Biochemist: The target is the alpha-ketoglutarate-dependent dioxygenase AlkB from Gammaproteobacteria: MQISDLYLLNLPQASVYYLPNWLNASRASDLEQRLRDELDWHQGDVKVFGRWHKTPRLQAWHGDPDVQYRYSGKTLNAMPWTPALDNLRFELQKMDIATNAVLANLYRDGNDKMGWHSDNEPELGEQPVIASVSLGAERDFLLRHRKLQHKCSLTLKHGSLLVMSGDTQHYWQHSLPVRKKVSESRINLTFRRLRD

The starting binder is a 124-residue nanobody: QVQLQESGGGLVQAGDSLRLSCAASGRTNRLFVSGWFRQAPGKEREFVAGISLITGVTHYADFVKGRFTISRDNVKNTVYLQMNSLKPEDTAVYYCAAAGRFGDYYSPDSYDYWGQGTQVTVSS

Predicted structure:
């Protein structure tokens, strides 16, 4: 693990750190295959303009036994930590990043996406720390400020870690846009700490 | 390749406040943690406060008891120590420290970079 590559993005009213080589390629590939095989991937629902739609991706939700998460107006029940997910949680704890839940997203190919949003649900608290692990296909991750004319695009690499903290979710939105030329899948693991 | 410069020290009366600043320059985007230590004459350097530059989580020595507050400004690459209700026993040289790795916040050995120190003197 090469922590020396971690860097702070220069963004106003945000704290966004990116570590492109948090997991080496061999470890990241082994982890991707293991999670792809062992997690119970399902297509969820999201409410858009008052109507329910199937999410443009697959999901799995894991965490501590009593943790519940509201996502797109639905309550997700957590499955127990798997050894692979718990190992990542422990590595994050060594970085002073405490988490009790992880939302896993599987983007089957470049047509799967995530629209503009912030991770600002009340159970995340006022200044949530969001630790995002990316596995598989590289995808563009977009950030935009809600009010200022600031934008950022970042290609999230296989085995990378992105940490958003401070006021980021209050002032910025993020998305994962469609990239039709991407034919391979991507797993994203978004670790978080939900308040009681 | 990181240089740390403390400022804000001085002579004050017991009960006064001071704000110390630690400006970092050089390859600062690789720093993960920062902290403040102090050293009185004839004593070992002791931990005062620490902060994760990634998450903002703070840690304090027991003797601080809510009197001091560490904070950060990642855009300015500056860490602050707000010291309130100062006592004569707070008299020391205060050092800023930083590291590009995580470790025991309380141990000086966990930090890779150090400032030259700023004197704080609290008279009774």
């Amino acid at each position: 693990m090469q922590i020396s590559d971690l860097y702070l993005l220069n963004l106003p009213q945000a704290s966004v750190y990116y570590l492109p080589n948090w997991l080496n390629a061999s470890r990241a590939s082994d982890l991707e295959q293991r999670l792809r095989d062992e997690l119970d991937w399902h297509q969820g629902d999201v409410k858009v303009f008052g109507r329910w739609h199937k999410t443009p991706r697959l999901q799995a939700w894991h965490g501590d036994p009593d943790v519940q998460y509201r996502y797109s107006g639905k309550t997700l029940n957590a499955m127990p930590w798997t050894p692979a997910l718990d190992n990542l949680r422990f590595e994050l704890q060594k970085m002073d990043i405490a988490t009790n839940a992880v939302l896993a997203n599987l983007y089957r190919d470049g047509n799967d996406k995530m629209g503009w949003h912030s991770d600002n649900e009340p159970e995340l608290g006022e200044q949530p720390v969001i630790a995002s692990v990316s596995l598989g296909a590289e995808r563009d991750f977009l950030l935009r400020h809600r009010k200022l004319q600031h934008k950022c695009s970042l290609t999230l690499k296989h085995g990378s870690l992105l940490v958003m903290s401070g006021d980021t979710q209050h002032y910025w939105q993020h998305s994962l846009p469609v990239r039709k030329k991407v034919s391979e899948s991507r797993i994203n693991l978004t670790f978080r700490r939900l308040r009681d | 390749q990181v240089q740390l410069q403390e400022s804000g020290g001085g002579l004050v009366q017991a009960g006064d406040s001071l704000r110390l600043s630690c400006a970092a320059s050089g390859r600062t985007n690789r720093l993960f943690v920062s902290g403040w230590f102090r050293q009185a004459p004839g004593k070992e350097r002791e931990f005062v406060a620490g902060i994760s530059l990634i998450t903002g989580v703070t840690h304090y020595a027991d003797f601080v008891k809510g009197r001091f507050t560490i904070s950060r400004d990642n855009v300015k690459n500056t860490v602050y120590l707000q010291m309130n209700s100062l006592k004569p026993e707070d008299t020391a040289v205060y050092y800023c420290a930083a590291a590009g790795r995580f470790g025991d916040y309380y141990s000086p050995d966990s930090y890779d970079y150090w400032g030259q120190g700023t004197q704080v003197t609290v008279s009774s």

Where do they meet?

Structural biologist: Every structure and binding change here is a computed prediction, not a measurement. Numbering is sequential along each chain, with no antibody scheme.

The nanobody's CDR1 lies along AlkB's N-terminal loop: Phe32 rests against target Ile3 and Leu6, and Arg30 hydrogen-bonds to the backbone of target Ser4. In CDR2, Ile54 nestles against target Leu6, Tyr17 and Val163, with a backbone hydrogen bond to target Ser165. In CDR3, Phe102 covers target Met95 and Asp96, and that aspartate hydrogen-bonds with binder His59 and Tyr105. Each mutant builds on the best design so far, the template.

Biochemist: I54H: keep or toss, binding-wise?

Structural biologist: Toss; predicted binding is far worse. The binder's isoleucine suits the hydrophobic patch of target Leu6, Tyr17 and Val163, where a polar imidazole is probably costly to bury. The mutant has no reliable placement, so its contacts are unknown.

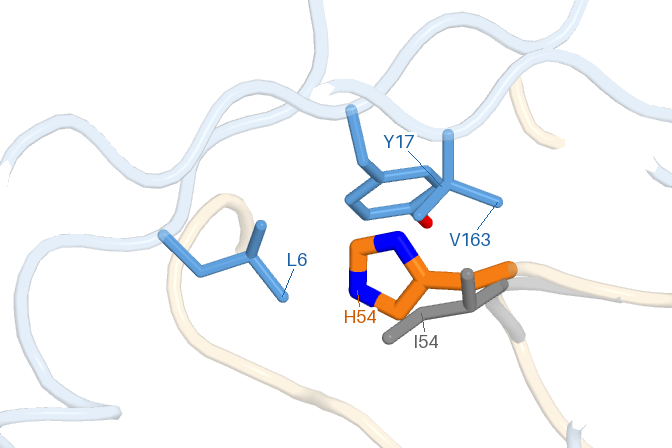
I54H overlaid on the template's pose near target Leu6, Tyr17 and Val163, with the old side chain gray, the new one orange and target residues blue. In every panel, a dashed line is a polar contact in that particular model; some don't hold up in repeat predictions, and the text doesn't count them.

Biochemist: Would the F102E mutant lose grip on the target?

Structural biologist: Yes, its modelled grip loosens greatly, and no dependable pose emerges. The CDR3 phenylalanine lays its ring against target Met95 and Asp96. Glutamate gives up that surface and presumably brings a repelling negative charge close to the aspartate.

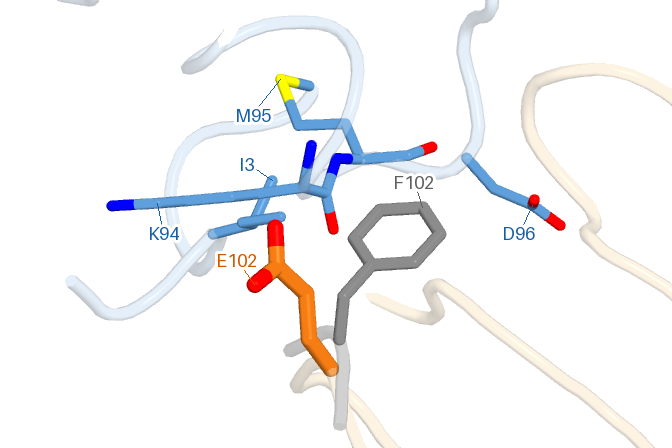
F102E with target Ile3, Lys94, Met95 and Asp96.

Biochemist: Should S52Q go into the affinity-maturation round?

Structural biologist: No; it is predicted to undermine binding severely. Ser52 in CDR2 only grazes target Asp96, yet with glutamine the docking becomes uncertain. So slight a contact doesn't explain the loss, though there may be room only for a small side chain.

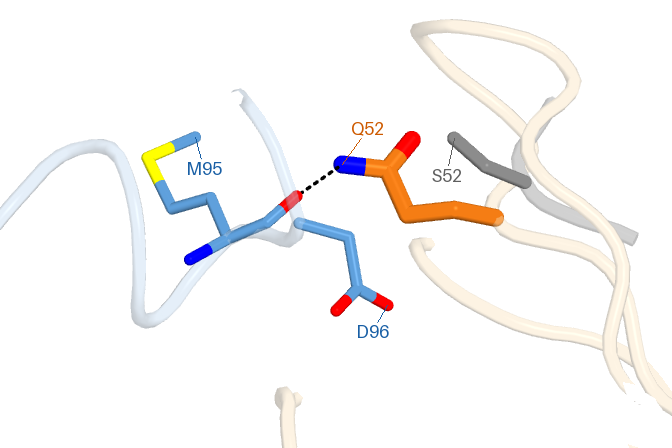
S52Q with target Met95 and Asp96.

Biochemist: How would you characterise the impact of I54D on the bound state?

Structural biologist: The computed bound state is strongly destabilised, with no trustworthy pose. Aspartate puts a charge where the binder's isoleucine meets target Leu6, Tyr17 and Val163. Stripping water from a carboxylate is expensive, and this patch probably offers little in return.

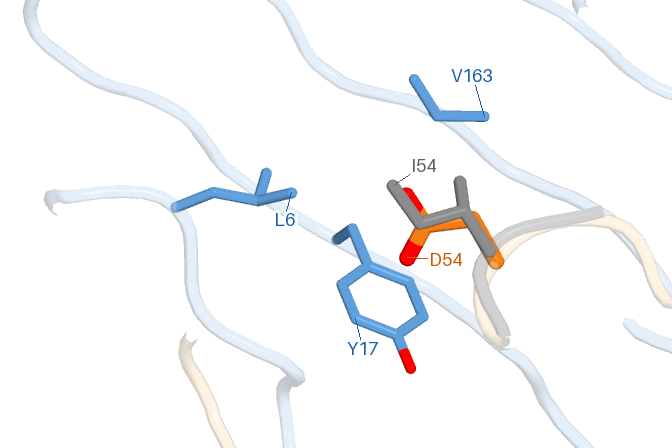
I54D overlaid on the template's pose, with target Leu6, Tyr17 and Val163.

Biochemist: Up, down, or flat: binding after L31W+Y105F?

Structural biologist: Down, in the prediction. In the template, CDR1's Leu31 brushes target Tyr17, and CDR3's Tyr105 hydrogen-bonds to target Asp96. Tryptophan adds bulk and phenylalanine lacks the bonding hydroxyl. Either could hurt, and the mutant's placement is too uncertain to say more.

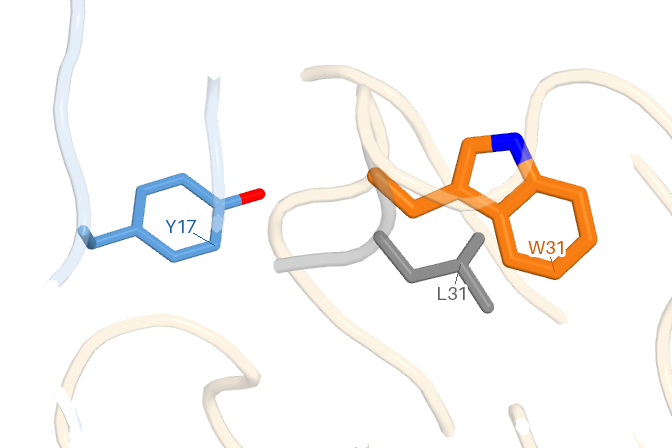
L31W with target Tyr17.

Biochemist: Your verdict on I54L+Y105I: a help, a hindrance, or neither?

Structural biologist: A hindrance to predicted binding. Binder Leu54 keeps the contact with target Tyr17 and the backbone bond to target Ser165, but loses the packing against target Leu6 and Val163. Binder Ile105 gives up the hydrogen bond to target Asp96 and finds no lasting partner. Both positions lose something, so neither takes the blame alone.

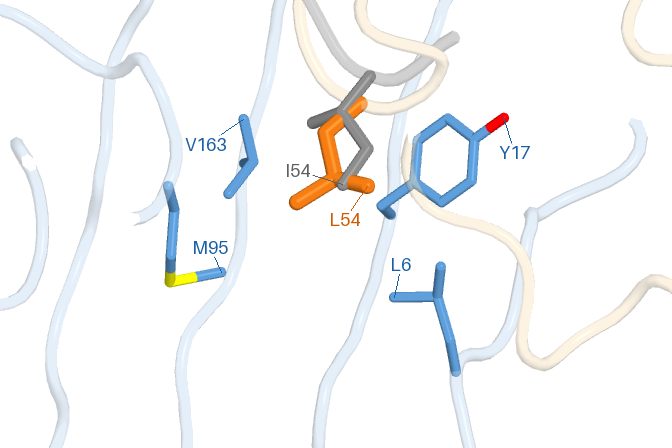
I54L with target Leu6, Tyr17, Met95 and Val163.

Biochemist: L31V+I54Y: keep or toss?

Structural biologist: Toss; modelled binding worsens sharply, leaving no credible pose. Valine shortens a binder side chain that hardly reaches target Tyr17, while tyrosine puts a large ring where isoleucine fits against target Leu6, Tyr17 and Val163. I suspect crowding by the ring, but the pair doesn't isolate it.

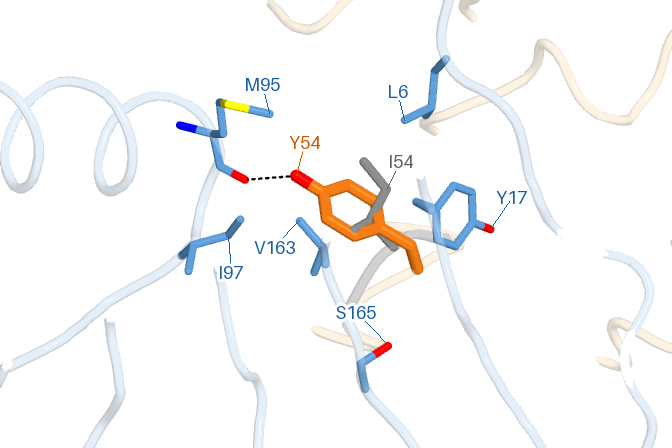
I54Y with target Leu6, Tyr17, Met95, Ile97, Val163 and Ser165.

Biochemist: Would the L53V mutant lose grip?

Structural biologist: No, its predicted grip tightens, and it becomes the template. Leu53 in CDR2 makes a backbone hydrogen bond to target Tyr17, whereas valine packs against that residue. The shorter, branched side chain may let the loops settle differently, because contacts shift elsewhere too.

Binder Asn29 gains a backbone-to-backbone hydrogen bond with target Leu6, and binder Phe102 and Tyr105 gain packing against target Ile3 and Asp96, respectively. Binder Arg30 loses its bond to target Ser4.

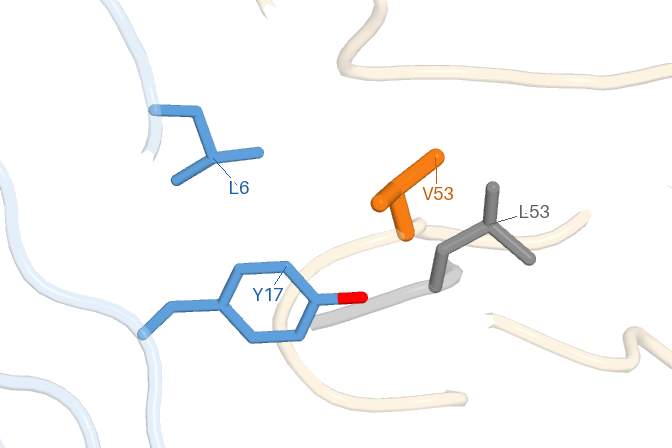
L53V with target Leu6 and Tyr17.

Biochemist: Should F32L+V57Y go into the maturation round?

Structural biologist: Optional; computed binding is about the same, so the template stays. Binder Phe32 now touches target Ile3, Leu6 and Leu19, and leucine misses the last of these. Binder Phe102 also loses target Ile3. In CDR2, however, Val57 only skims target Asp96, while tyrosine lies against both that residue and target Val129. The gains and losses may cancel.

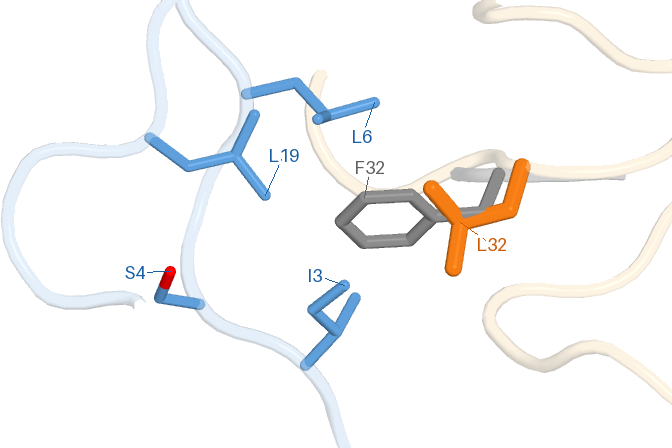
F32L with target Ile3, Ser4, Leu6 and Leu19.

Biochemist: What does F32Y+I54Y do to the bound state?

Structural biologist: The modelled bound state is greatly destabilised, and its geometry is unresolved. Binder Phe32 and Ile54 both lean on target Leu6, so enlarging them could overfill that region. Both mutants carrying I54Y fare badly, which casts suspicion on it, although neither tests it alone.

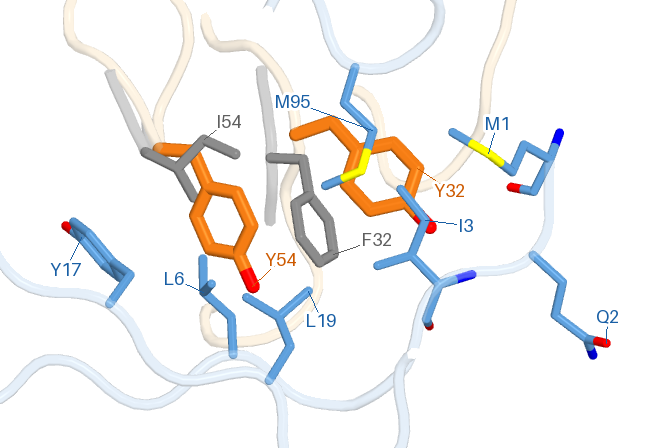
F32Y+I54Y overlaid on the template's pose, with target residues including Ile3, Leu6, Tyr17 and Leu19.

Biochemist: Up, down, or flat after D109S?

Structural biologist: Predicted binding is down. This removes a negative charge from CDR3, but neither aspartate nor serine makes a persistent contact with AlkB, so the contacts don't explain the drop.

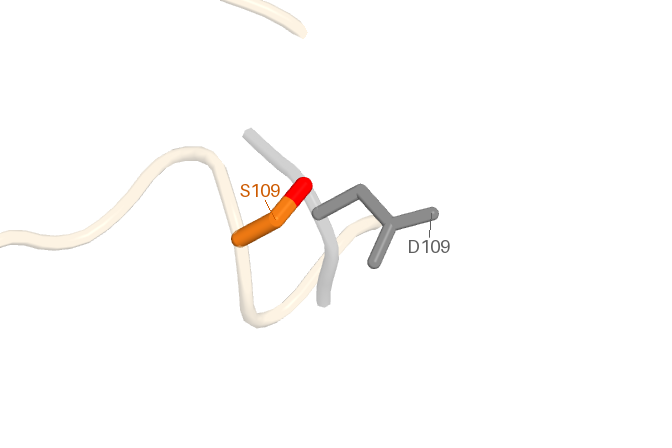
D109S, with no target residue close enough to be drawn.

Biochemist: Is V53L+Y105W a help, a hindrance, or neither?

Structural biologist: A major hindrance to predicted binding. The restored binder Leu53 scarcely meets target Tyr17, and binder Trp105 only brushes target Asp96, losing tyrosine's hydrogen bond and packing. Binder Asn29 also lets go of target Leu6, and binder Phe102 of target Ile3. The reversion seems to undo valine's gains, and tryptophan may add to the damage.

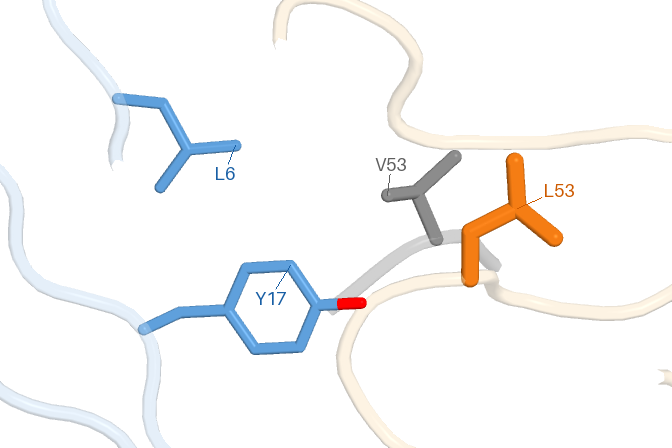
V53L with target Leu6 and Tyr17.

Biochemist: F32Y+I54L: keep or toss?

Structural biologist: Keep; computed binding improves, and this is the new template. Binder Tyr32 no longer packs against target Ile3, but retains target Leu6 and Leu19 and adds a hydrogen bond to the backbone of target Ser4, presumably through its hydroxyl. Binder Leu54 preserves what isoleucine does in the outgoing template, touching target Leu6 and Tyr17 and keeping the backbone bond to target Ser165.

The added bond is a plausible cause, though the pair shares the credit. Each substitution appears earlier in a losing pair, so a poor combination needn't condemn both members.

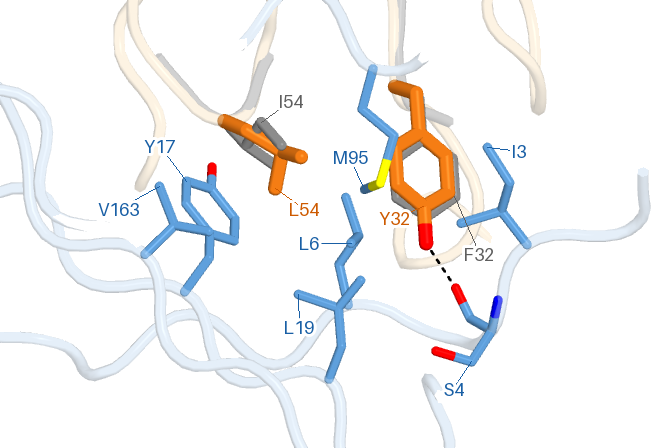
F32Y+I54L with target residues including Ser4, Leu6, Tyr17 and Leu19.

Biochemist: Would D109S loosen this template's grip?

Structural biologist: No, its expected grip stays about the same, and the substitution isn't carried forward. Again, neither side chain at binder position 109 engages AlkB steadily. The effect may depend on the surrounding sequence, but the contacts don't show how.

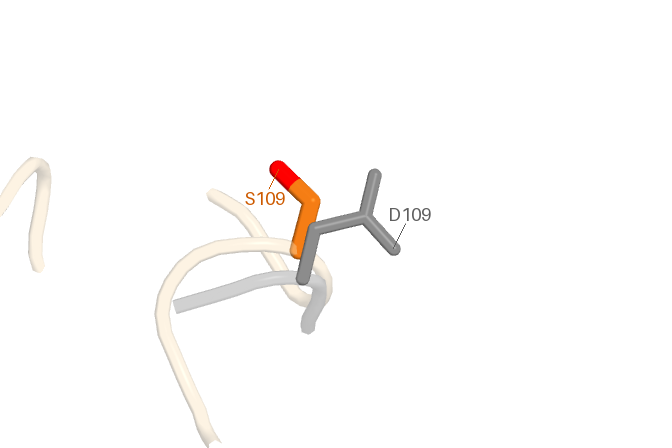
D109S, with no target residue within drawing distance.

Biochemist: Should Y32Q go into the maturation round?

Structural biologist: No; it is predicted to weaken binding greatly. Binder Gln32 touches target Tyr17, but abandons target Leu6 and Leu19 and the backbone of target Ser4. A polar group alone seems insufficient: the ring probably supplies hydrophobic surface while holding the hydroxyl in place.

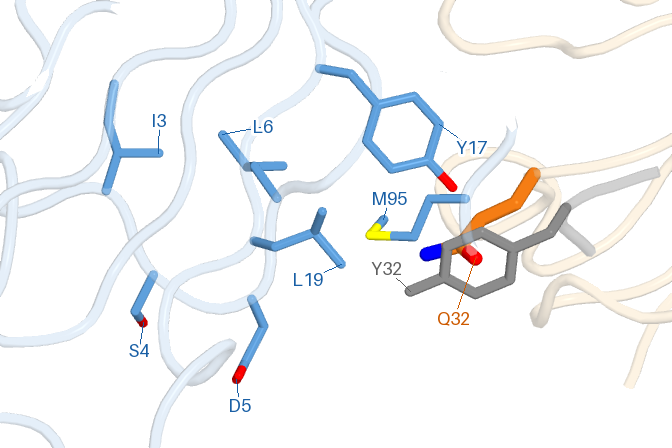
Y32Q with target residues including Ser4, Leu6, Tyr17 and Leu19.

Biochemist: How does V57T+G100E affect the bound state?

Structural biologist: The modelled bound state is stabilised, and the mutant becomes the template. Position 57 in CDR2 only grazes target Asp96 before and after, as position 100 in CDR3 does target Ile3, so these contacts don't explain the gain. Threonine might suit a polar edge, or replacing glycine might steady the loop, but neither substitution is tested alone.

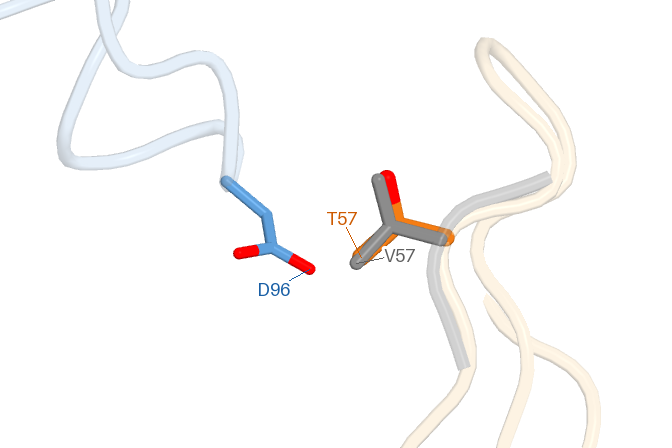
V57T with target Asp96.

Biochemist: Which design is best overall?

Structural biologist: The one carrying F32Y+L53V+I54L+V57T+G100E, predicted to bind far better than the start: QVQLQESGGGLVQAGDSLRLSCAASGRTNRLYVSGWFRQAPGKEREFVAGISVLTGTTHYADFVKGRFTISRDNVKNTVYLQMNSLKPEDTAVYYCAAAERFGDYYSPDSYDYWGQGTQVTVSS

Its interface is modelled with confidence. Around the central contacts, binder Arg30 forms a salt bridge with target Asp5, binder Thr55 rests against target Ile97 and Val129, and the nanobody's framework Asn74 touches target Leu8 and hydrogen-bonds to target Tyr17.

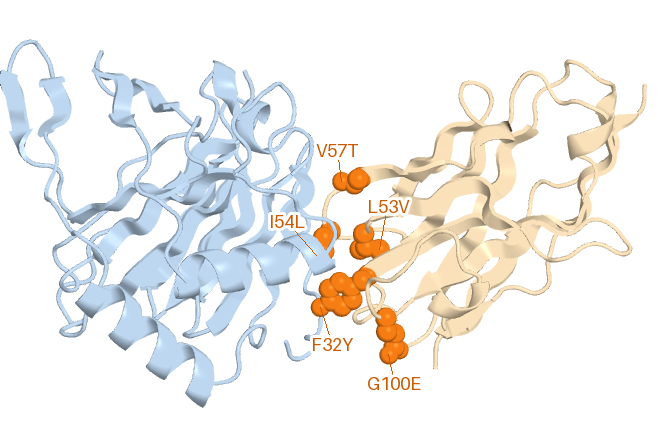
The whole final complex, with the target pale blue, the binder pale orange and side chains that differ from the start as orange spheres.

Biochemist: So what does this target want from a binder?

Structural biologist: The predictions favour well-fitted hydrophobic side chains over target Leu6, Tyr17 and Leu19. On the binder, that means valine at 53, leucine or isoleucine at 54, and a residue at 32 that packs well, preferably tyrosine, which also reaches the backbone of target Ser4. Around target Met95 and Asp96, they favour binder Phe102 for packing, with binder His59 and Tyr105 hydrogen-bonding to the aspartate. Binder Thr57 and Glu100 are favoured as a pair, for unclear reasons.

On the binder, the predictions argue against histidine or aspartate at 54, glutamate at 102, and glutamine at 32 or 52. Tyrosine at 54 and replacements for Tyr105 also look risky, though that evidence comes only from paired substitutions.